Client: The target is ribonuclease 3-like protein 2 from Quercus suber: MPTNVGRLDFSFGLNKSFEIDGAKQKLHELCGKKKWPKPIYSLEKDEGPPQDKKYVSSVQIPTVDDILYIEGDEKSTVKEAQNSAASWIICALQESNYL

The starting nanobody, numbered sequentially like the target, is: DVQLVESGGGLVNPGGSLRLSCAASGRTFSVNTMGWFRQAPGKEREFVVAISYNGKTYDAVSLEGRFTISRDNAKNTVYLQINSLRPEDTAVYYCASASPFNRRSYSEEEAYDYWGQGTLVTVSS

Structure prediction before any mutation:
């Protein structure tokens, strides 16, 4: 049975943002339940002038069987970029039946 | 699993435009990267363009930006807009789907797990 009781609408719009509130914490808890390593975030893009910064974060979970990796959406802060990456990897895990 | 069915191919005049559609079904469409490839007669299949789950696009540089990919989530459909058609664009065009956890470049056929049957585009000479 799936252990995840909540799911955002993944109607899959280009340029439609979806975000899971508190996705980083939710991903951390999910990794604990699965006995997976803690997620690792990396800054993949850091561009633009100080008043118009553009960040992209990735997230990686190096399980014993696979390295699970997703890049998030471009955001104006690192925190938002990390939350986006976490949101997308949770979605991908649900859709790929890892949960 | 994902099932892909291409449509919209046909005969067009040089300089014209054409929009191909790829109807996708299956539970993983939302998070997959979708790509278009083509195979001209007597040639190997080559990468055209791809779009990731978050809207990032990947283009074959040699095609000079004449090929634009988009996706419409309400219809579970990916489109390929082909502009300024040339006779060398004559090919069978294939839609393909790759896992979000794919580790290969999206320009590589090996990145893609599911393929459509293709749709023929013929540009008159």
């Amino acid at each position: 049975m799936p252990t995840n009781v909540g799911r955002l609408d993944f109607s899959f719009g280009l340029n439609k943002s979806f975000e899971i509130d508190g996705a980083k914490q939710k991903l951390h808890e999910l990794c604990g339940k699965k006995k997976w390593p803690k997620p690792i975030y990396s800054l993949e893009k850091d561009e633009g002038p100080p008043q118009d910064k553009k960040y992209v974060s990735s997230v990686q979970i190096p399980t014993v069987d696979d390295i699970l990796y997703i890049e998030g959406d471009e955001k104006s802060t690192v925190k938002e970029a990390q939350n986006s990456a976490a949101s997308w990897i949770i979605c991908a895990l649900q859709e790929s039946n890892y949960l | 699993d994902v099932q892909l069915v291409e449509s919209g191919g046909g005969l067009v005049n040089p300089g014209g435009s054409l929009r191909l559609s790829c109807a996708a079904s299956g539970r993983t469409f939302s998070v997959n990267t979708m790509g278009w490839f083509r195979q001209a007669p007597g040639k190997e299949r080559e990468f055209v363009v791809a779009i990731s789950y978050n809207g990032k696009t990947y283009d074959a540089v040699s095609l000079e930006g004449r090929f634009t990919i988009s996706r419409d989530n309400a219809k579970n459909t990916v489109y390929l807009q082909i502009n300024s058609l040339r006779p060398e664009d004559t090919a069978v065009y294939y839609c393909a789907s790759a896992s979000p956890f794919n580790r290969r470049s999206y320009s590589e056929e090996e990145a893609y797990d599911y393929w459509g049957q293709g749709t023929l585009v013929t540009v008159s000479s």

Consultant: The structures are computed rather than measured, so every effect on binding is a prediction.

Client: Are Arg27→Glu and Phe101→Trp in the binder harmful or helpful to the complex?

Consultant: Harmful, by prediction. Phe101, in CDR3, rests against the target's Leu68, Ile70, Ile89, Ala92, Leu93 and Tyr98, while Arg27, in CDR1, grazes target Glu95. The variant has no reliable pose. Tryptophan may be too bulky for that hydrophobic patch, or the new glutamate may repel Glu95.

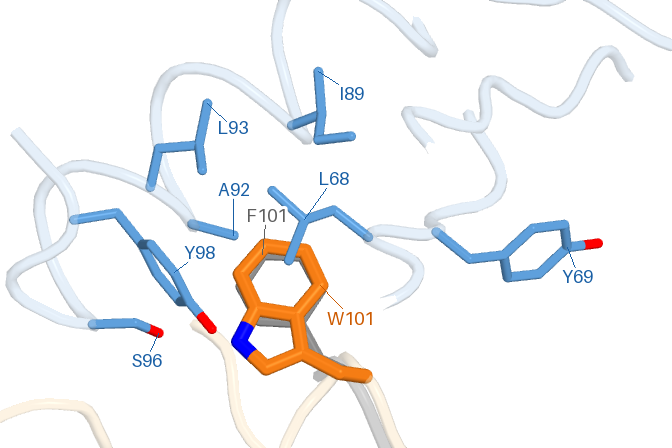
Phe101→Trp near target Leu68, Ile89 and Leu93, with the old side chain gray, the new one orange and target residues blue. These views use one predicted model apiece and draw its polar contacts as dashes; the description keeps to bonds found in a majority of the models.

Client: Do Lys56→Glu and Phe101→Leu reduce affinity?

Consultant: Yes, predicted affinity decreases. Lys56, in CDR2, has no lasting contact to lose, and the variant's placement is uncertain. Leucine is hydrophobic but may cover the patch less fully than a flat ring, though the charge reversal could also matter.

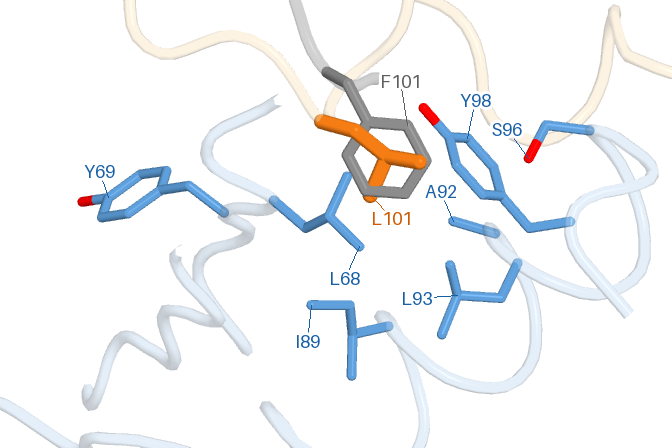
Phe101→Leu with target Leu68, Ala92 and Leu93.

Client: Do Asn54→Tyr and Phe101→Val hurt binding?

Consultant: Yes, they are expected to hurt, so the start remains the best design so far. Asn54, in CDR2, lies against target Trp88. With no dependable pose, I can only infer that tyrosine crowds that spot or valine falls short of the hydrophobic patch.

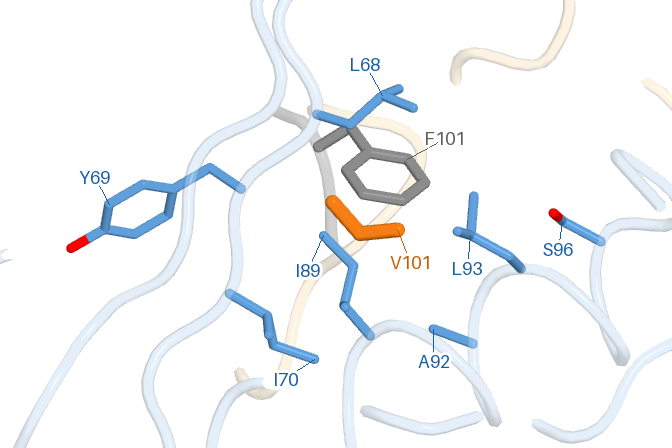
Phe101→Val with target Ile70, Ile89 and Leu93.

Client: Are Val31→Thr and Tyr58→Glu harmful or helpful?

Consultant: Helpful, in the model, and both are carried forward. Val31, in CDR1, touches the target's helix at Cys91, Ala92 and Glu95. Threonine has a similar shape but carries a hydroxyl: it keeps those contacts, adds Trp88, and hydrogen bonds to Glu95 through side chain and backbone.

The pose shifts, and binder Arg27 and Ser30 gain hydrogen bonds to Glu95 too. Binder Phe101 trades target Ile70 for Tyr69, and Pro100 leaves target Ala92. Position 58, in CDR2, makes no steady contact either way, so threonine is the likelier cause, though it is not isolated.

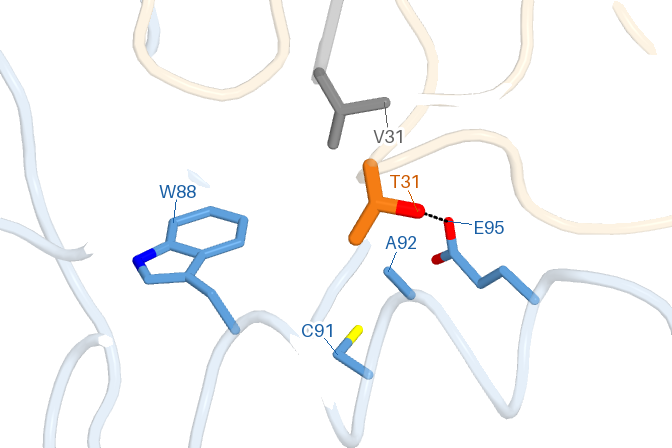
Val31→Thr with target Trp88, Cys91, Ala92 and Glu95.

Client: On that new background, do Phe29→Ile and Asn32→Ser reduce affinity?

Consultant: Yes, predicted affinity falls sharply. Both CDR1 residues only brush target Glu95, and the variant has no reliable pose, so contacts don't explain the drop. A change in the loop's shape is one possibility.

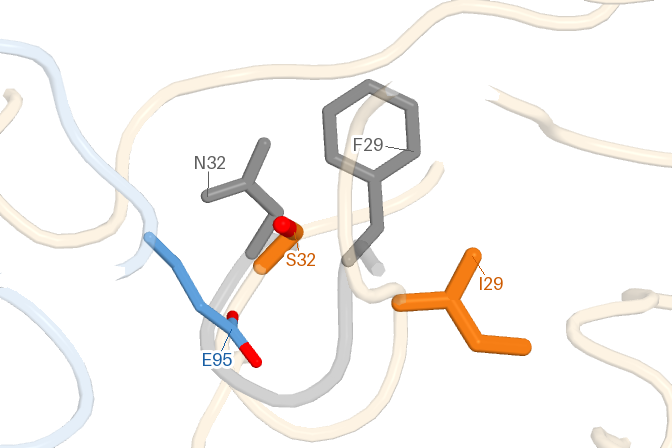
Phe29→Ile and Asn32→Ser overlaid on the earlier pose, beside target Glu95.

Client: Do Tyr53→Val and Thr57→Trp hurt binding?

Consultant: Yes, badly, according to the prediction. Tyr53, in CDR2, lies against target Ile70 and Trp88 and hydrogen bonds to the backbone of Glu71, whereas Thr57 has no regular contact. The variant cannot be placed with confidence. Valine lacks both the ring and the polar group, which plausibly costs this foothold.

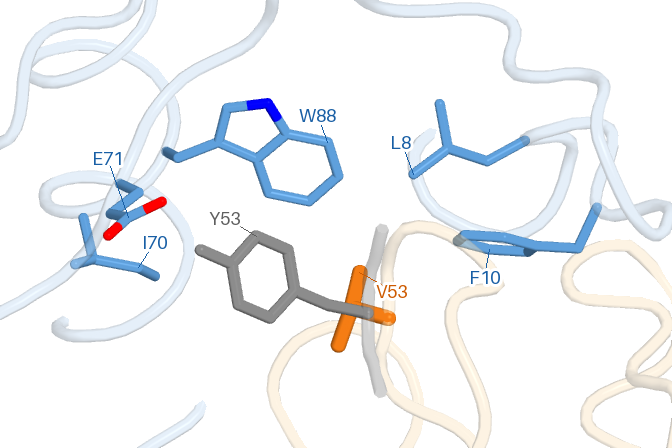
Tyr53→Val overlaid on the earlier pose, with target Ile70, Glu71 and Trp88.

Client: Are Ser30→Leu and Tyr53→Val harmful or helpful?

Consultant: Harmful, as modelled. Leu30 touches target Phe10 and Glu95 but loses serine's hydrogen bonds to Glu95. Val53 keeps Trp88 while losing Ile70 and the bond to Glu71. The pose shifts, with binder Arg103 moving from target Ile67 to Tyr69 and Phe101 leaving Tyr69. Hydrophobic contact seems a poor substitute for those bonds.

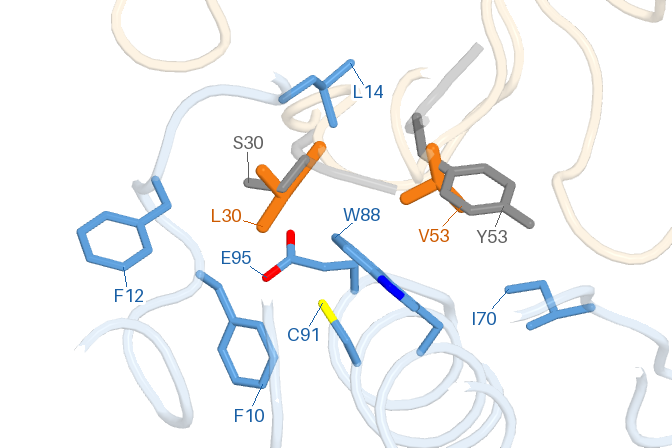
Ser30→Leu and Tyr53→Val with target Phe10, Ile70, Trp88 and Glu95.

Client: Do Tyr53→Val and Phe101→Leu reduce affinity?

Consultant: Yes, computed affinity drops steeply, and no trustworthy pose emerges. One ring sits by target Ile70 and Trp88, the other by Leu68, Ile89 and Leu93. Replacing both with smaller side chains probably weakens two anchors at once.

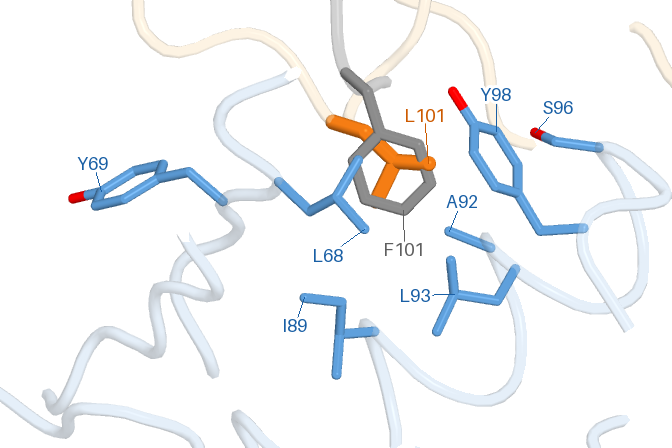
Phe101→Leu with target Leu68, Tyr69, Ile89 and Leu93.

Client: Do Phe29→Leu and Phe101→Ser hurt binding?

Consultant: Yes, the predicted loss is large, and the pose is uncertain. Phe29 hardly meets the target, whereas Phe101 covers a broad nonpolar surface. A small, polar serine would leave that surface bare, making it the stronger suspect.

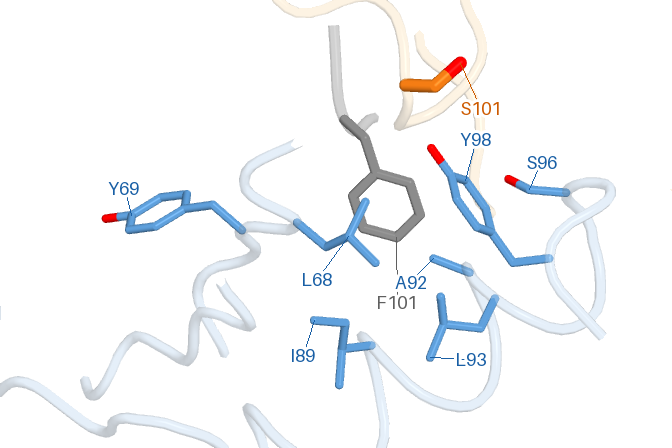
Phe101→Ser overlaid on the earlier pose, with target Leu68, Ile89 and Leu93.

Client: Are Asn32→Ser and Tyr53→His harmful or helpful?

Consultant: Helpful, by prediction, and this becomes the best design so far. Histidine keeps the contacts with target Ile70 and Trp88 and the bond to Glu71's backbone, so a smaller polar ring appears sufficient. Ser32 skims Glu95 as asparagine does. The pose shifts and binder Thr28 settles against Glu95, but the contacts don't show which mutation is responsible. Serine's acceptability here does point toward Ile29 in the earlier pairing.

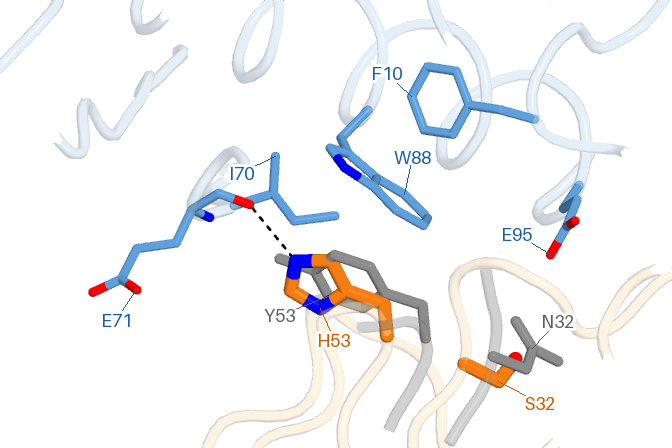
Tyr53→His and Asn32→Ser with target Ile70, Glu71, Trp88 and Glu95.

Client: From there, do Phe29→Leu and His53→Leu reduce affinity?

Consultant: Yes, expected affinity falls a long way, with no reliable pose. Phe29 has only a glancing contact with target Glu95. Leucine at 53, like valine, has no ring and cannot hydrogen bond to target Glu71 through its side chain, which may account for the loss.

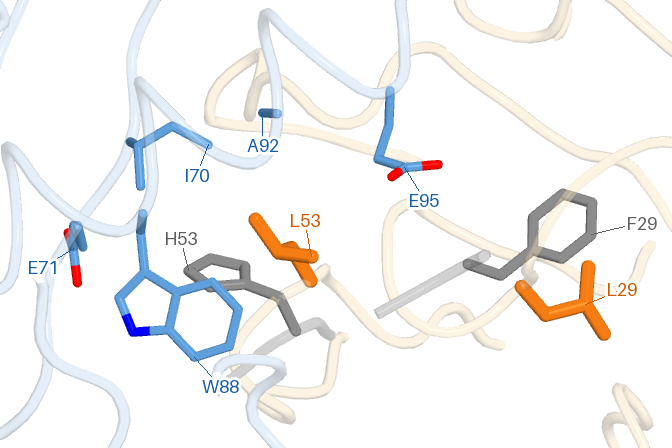
His53→Leu and Phe29→Leu with target Ile70, Glu71, Trp88 and Glu95.

Client: Do Ser32→Gly and Phe101→Tyr hurt binding?

Consultant: Yes, severely, in the model. Tyrosine hydrogen bonds to target Ser96 and the backbone of Ala92, but the pose shifts and the ring no longer presses on Tyr69, Ile89 or Leu93. Accommodating the hydroxyl may pull it off the patch. Gly32 loses a faint contact with target Glu95 and could also loosen CDR1.

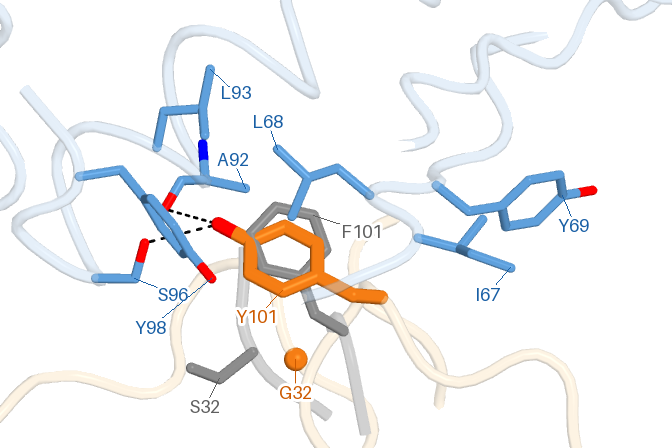
Phe101→Tyr and Ser32→Gly with target Leu68, Ala92, Leu93 and Ser96.

Client: Are Gly55→Arg and Tyr106→Ala harmful or helpful?

Consultant: Helpful, as computed, so both join the best design so far. Gly55, in CDR2, has no steady contact, but arginine's long side chain reaches a target loop and hydrogen bonds to the backbone of Gly13. Position 106, in CDR3, stays off the target before and after. The new bond is a plausible cause, although an indirect effect of alanine remains possible.

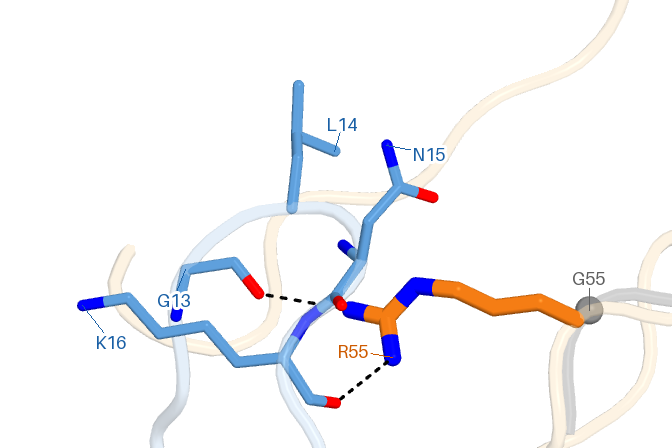
Gly55→Arg with target Gly13, Leu14, Asn15 and Lys16.

Client: With those in place, do Arg55→Ala and Phe101→Tyr reduce affinity?

Consultant: Yes, predicted affinity decreases. Alanine loses the bond to target Gly13. Tyr101 bonds to Ser96 and the backbones of Ala92 and Leu93 but gives up packing against Ile89, Leu93 and Tyr98. Binder Asn54 gains contacts with target Asp73 and Trp88, while Arg27 loses its bond to Glu95. The new hydrogen bonds apparently don't repay the losses.

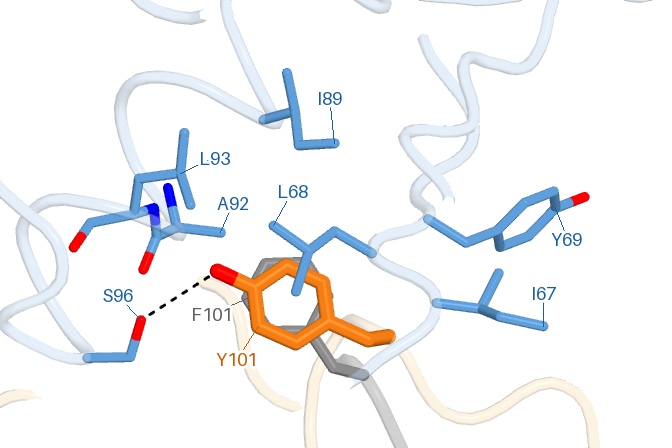
Phe101→Tyr with target Ile89, Ala92, Leu93 and Ser96.

Client: Do Ser30→Arg and Arg103→Leu hurt binding?

Consultant: Yes, they are predicted to hurt. Arg30 forms a salt bridge with target Glu95 and touches Trp88, but serine's hydrogen bonds and Phe10 contact disappear, as does binder Thr31's backbone bond to Glu95. In CDR3, Leu103 leans on target Ile67 and Tyr69, where arginine only grazes Ile67. I infer that Glu95 is better served by close hydrogen bonds than by a long, charged partner.

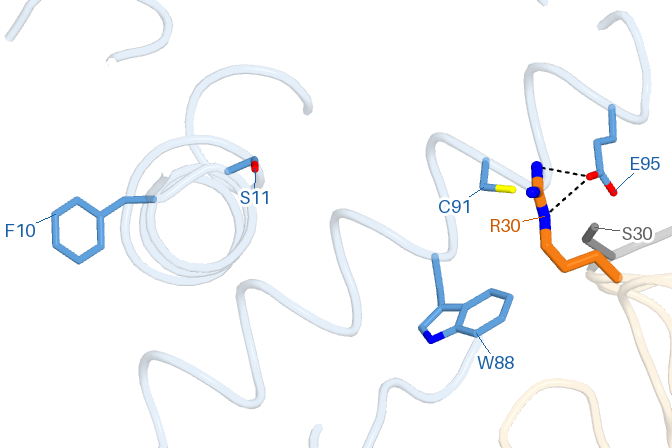
Ser30→Arg with target Phe10, Trp88 and Glu95.

Client: Are Thr31→Met and Arg103→Ser harmful or helpful?

Consultant: Very harmful, by prediction. Methionine touches the same helix residues as threonine, yet the hydrogen bonds from binder positions 30 and 31 to target Glu95 all vanish, and Phe101 loses target Tyr69. Ser103 gives up only a marginal contact with Ile67, so the broken network is the likelier explanation.

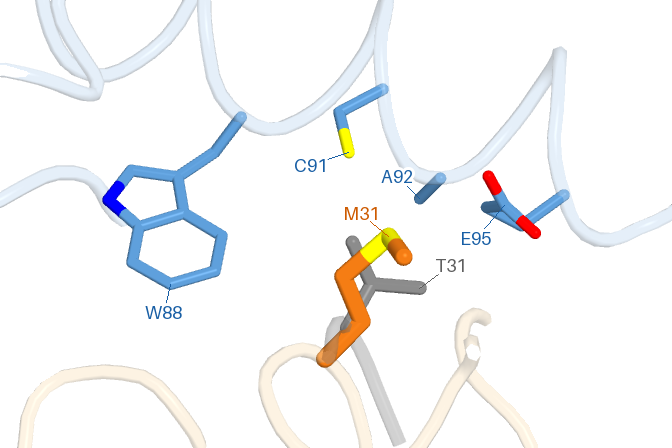
Thr31→Met with target Trp88, Cys91, Ala92 and Glu95.

Client: Do Phe29→His and Arg55→Asn reduce affinity?

Consultant: Yes, modelled affinity declines. His29 brushes target Glu95 just as phenylalanine does. Asparagine can donate hydrogen bonds but seems too short to reach target Gly13, and that bond is lost. This fits a role for arginine's length, though His29 may contribute.

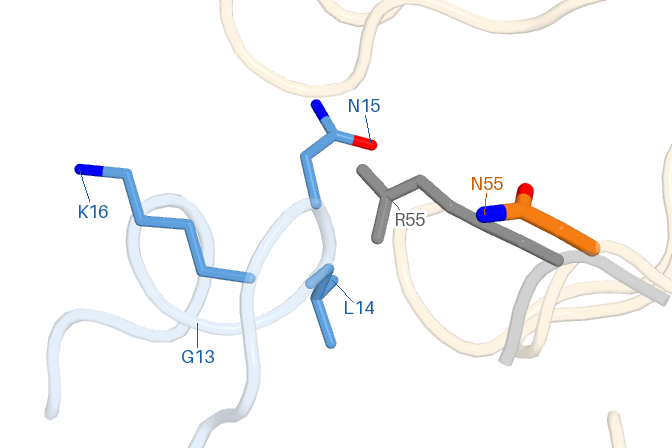
Arg55→Asn with target Gly13, Leu14 and Asn15.

Client: Do Ser30→Thr and Phe101→Tyr hurt binding?

Consultant: Yes, the expected damage is large. Thr30 keeps a side-chain bond to target Glu95 but loses the backbone one and swaps Phe10 for Trp88. Tyr101 again exchanges packing on Ile89, Leu93 and Tyr98 for backbone hydrogen bonds. Binder Arg27 loses its bond to Glu95, while Arg103 gains one to target Gln60. Even these conservative mutations seem to disturb both sites.

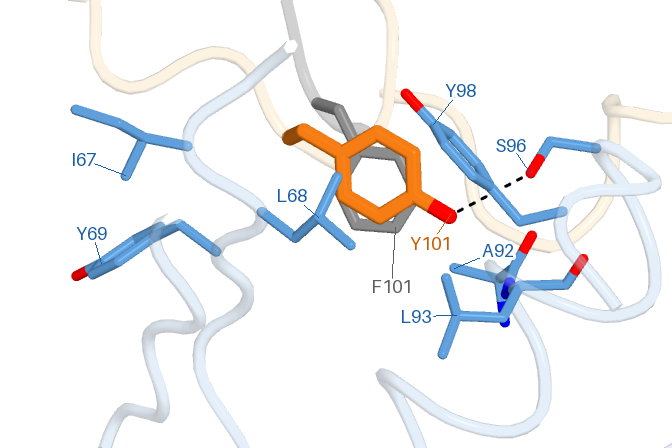
Phe101→Tyr with target Leu68, Ala92, Leu93 and Tyr98.

Client: Are Phe29→Leu and Arg103→Tyr harmful or helpful?

Consultant: Neither; the prediction is roughly neutral, and they are not kept. Leu29 still skims target Glu95, and Tyr103 loses only a faint touch on Ile67. That suggests the earlier Leu29 variants suffer mainly from their mutations at 53 and 101.

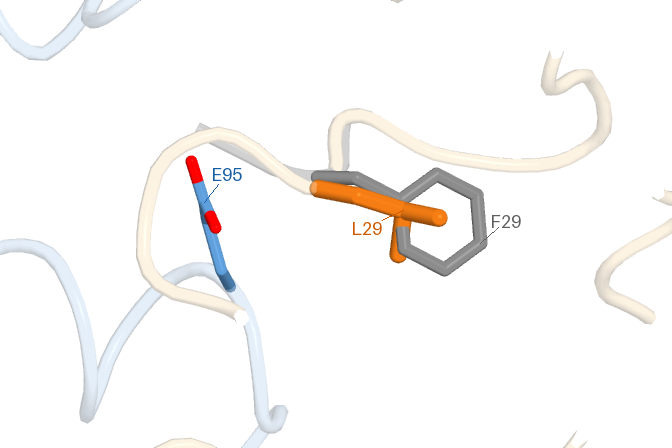
Phe29→Leu beside target Glu95.

Client: Which design is best overall?

Consultant: The one carrying Val31→Thr, Asn32→Ser, Tyr53→His, Gly55→Arg, Tyr58→Glu and Tyr106→Ala. It is predicted to bind far better than the start, with a confidently modelled interface: DVQLVESGGGLVNPGGSLRLSCAASGRTFSTSTMGWFRQAPGKEREFVVAISHNRKTEDAVSLEGRFTISRDNAKNTVYLQINSLRPEDTAVYYCASASPFNRRSASEEEAYDYWGQGTLVTVSS

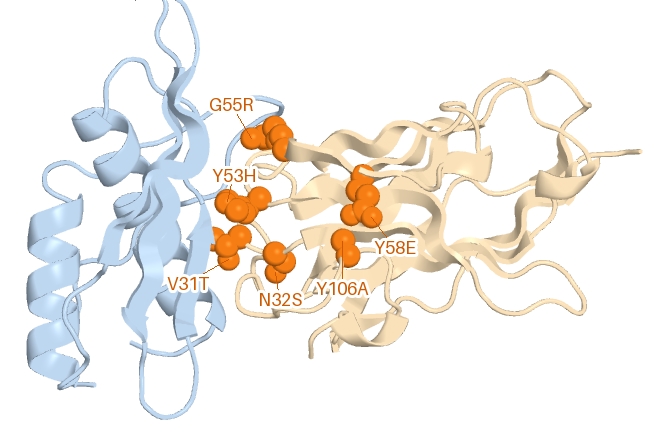
The final complex, with the target pale blue, the binder pale orange and side chains that differ from the start as orange spheres.

Client: What does this target want from a binder?

Consultant: The predictions favor phenylalanine at binder position 101, against the target's Leu68, Tyr69, Ile89, Ala92, Leu93 and Tyr98. They favor small hydroxyl side chains, Ser30 and Thr31, hydrogen bonding to target Glu95, with Arg27 holding its backbone.

In CDR2, they favor a ring that can hydrogen bond at 53, histidine or tyrosine, by target Ile70, Glu71 and Trp88, and a long donor, Arg55, reaching Gly13. In the final model, binder Asn54 also bonds to target Gly72's backbone, and Lys56 forms a salt bridge with Glu71.

They argue against replacing Phe101, even with tyrosine, and against aliphatic residues at 53, larger ones at 30 or 31, and short ones at 55. Positions 29 and 103 appear to allow some change. Because the mutations come in pairs, each of these preferences is an inference.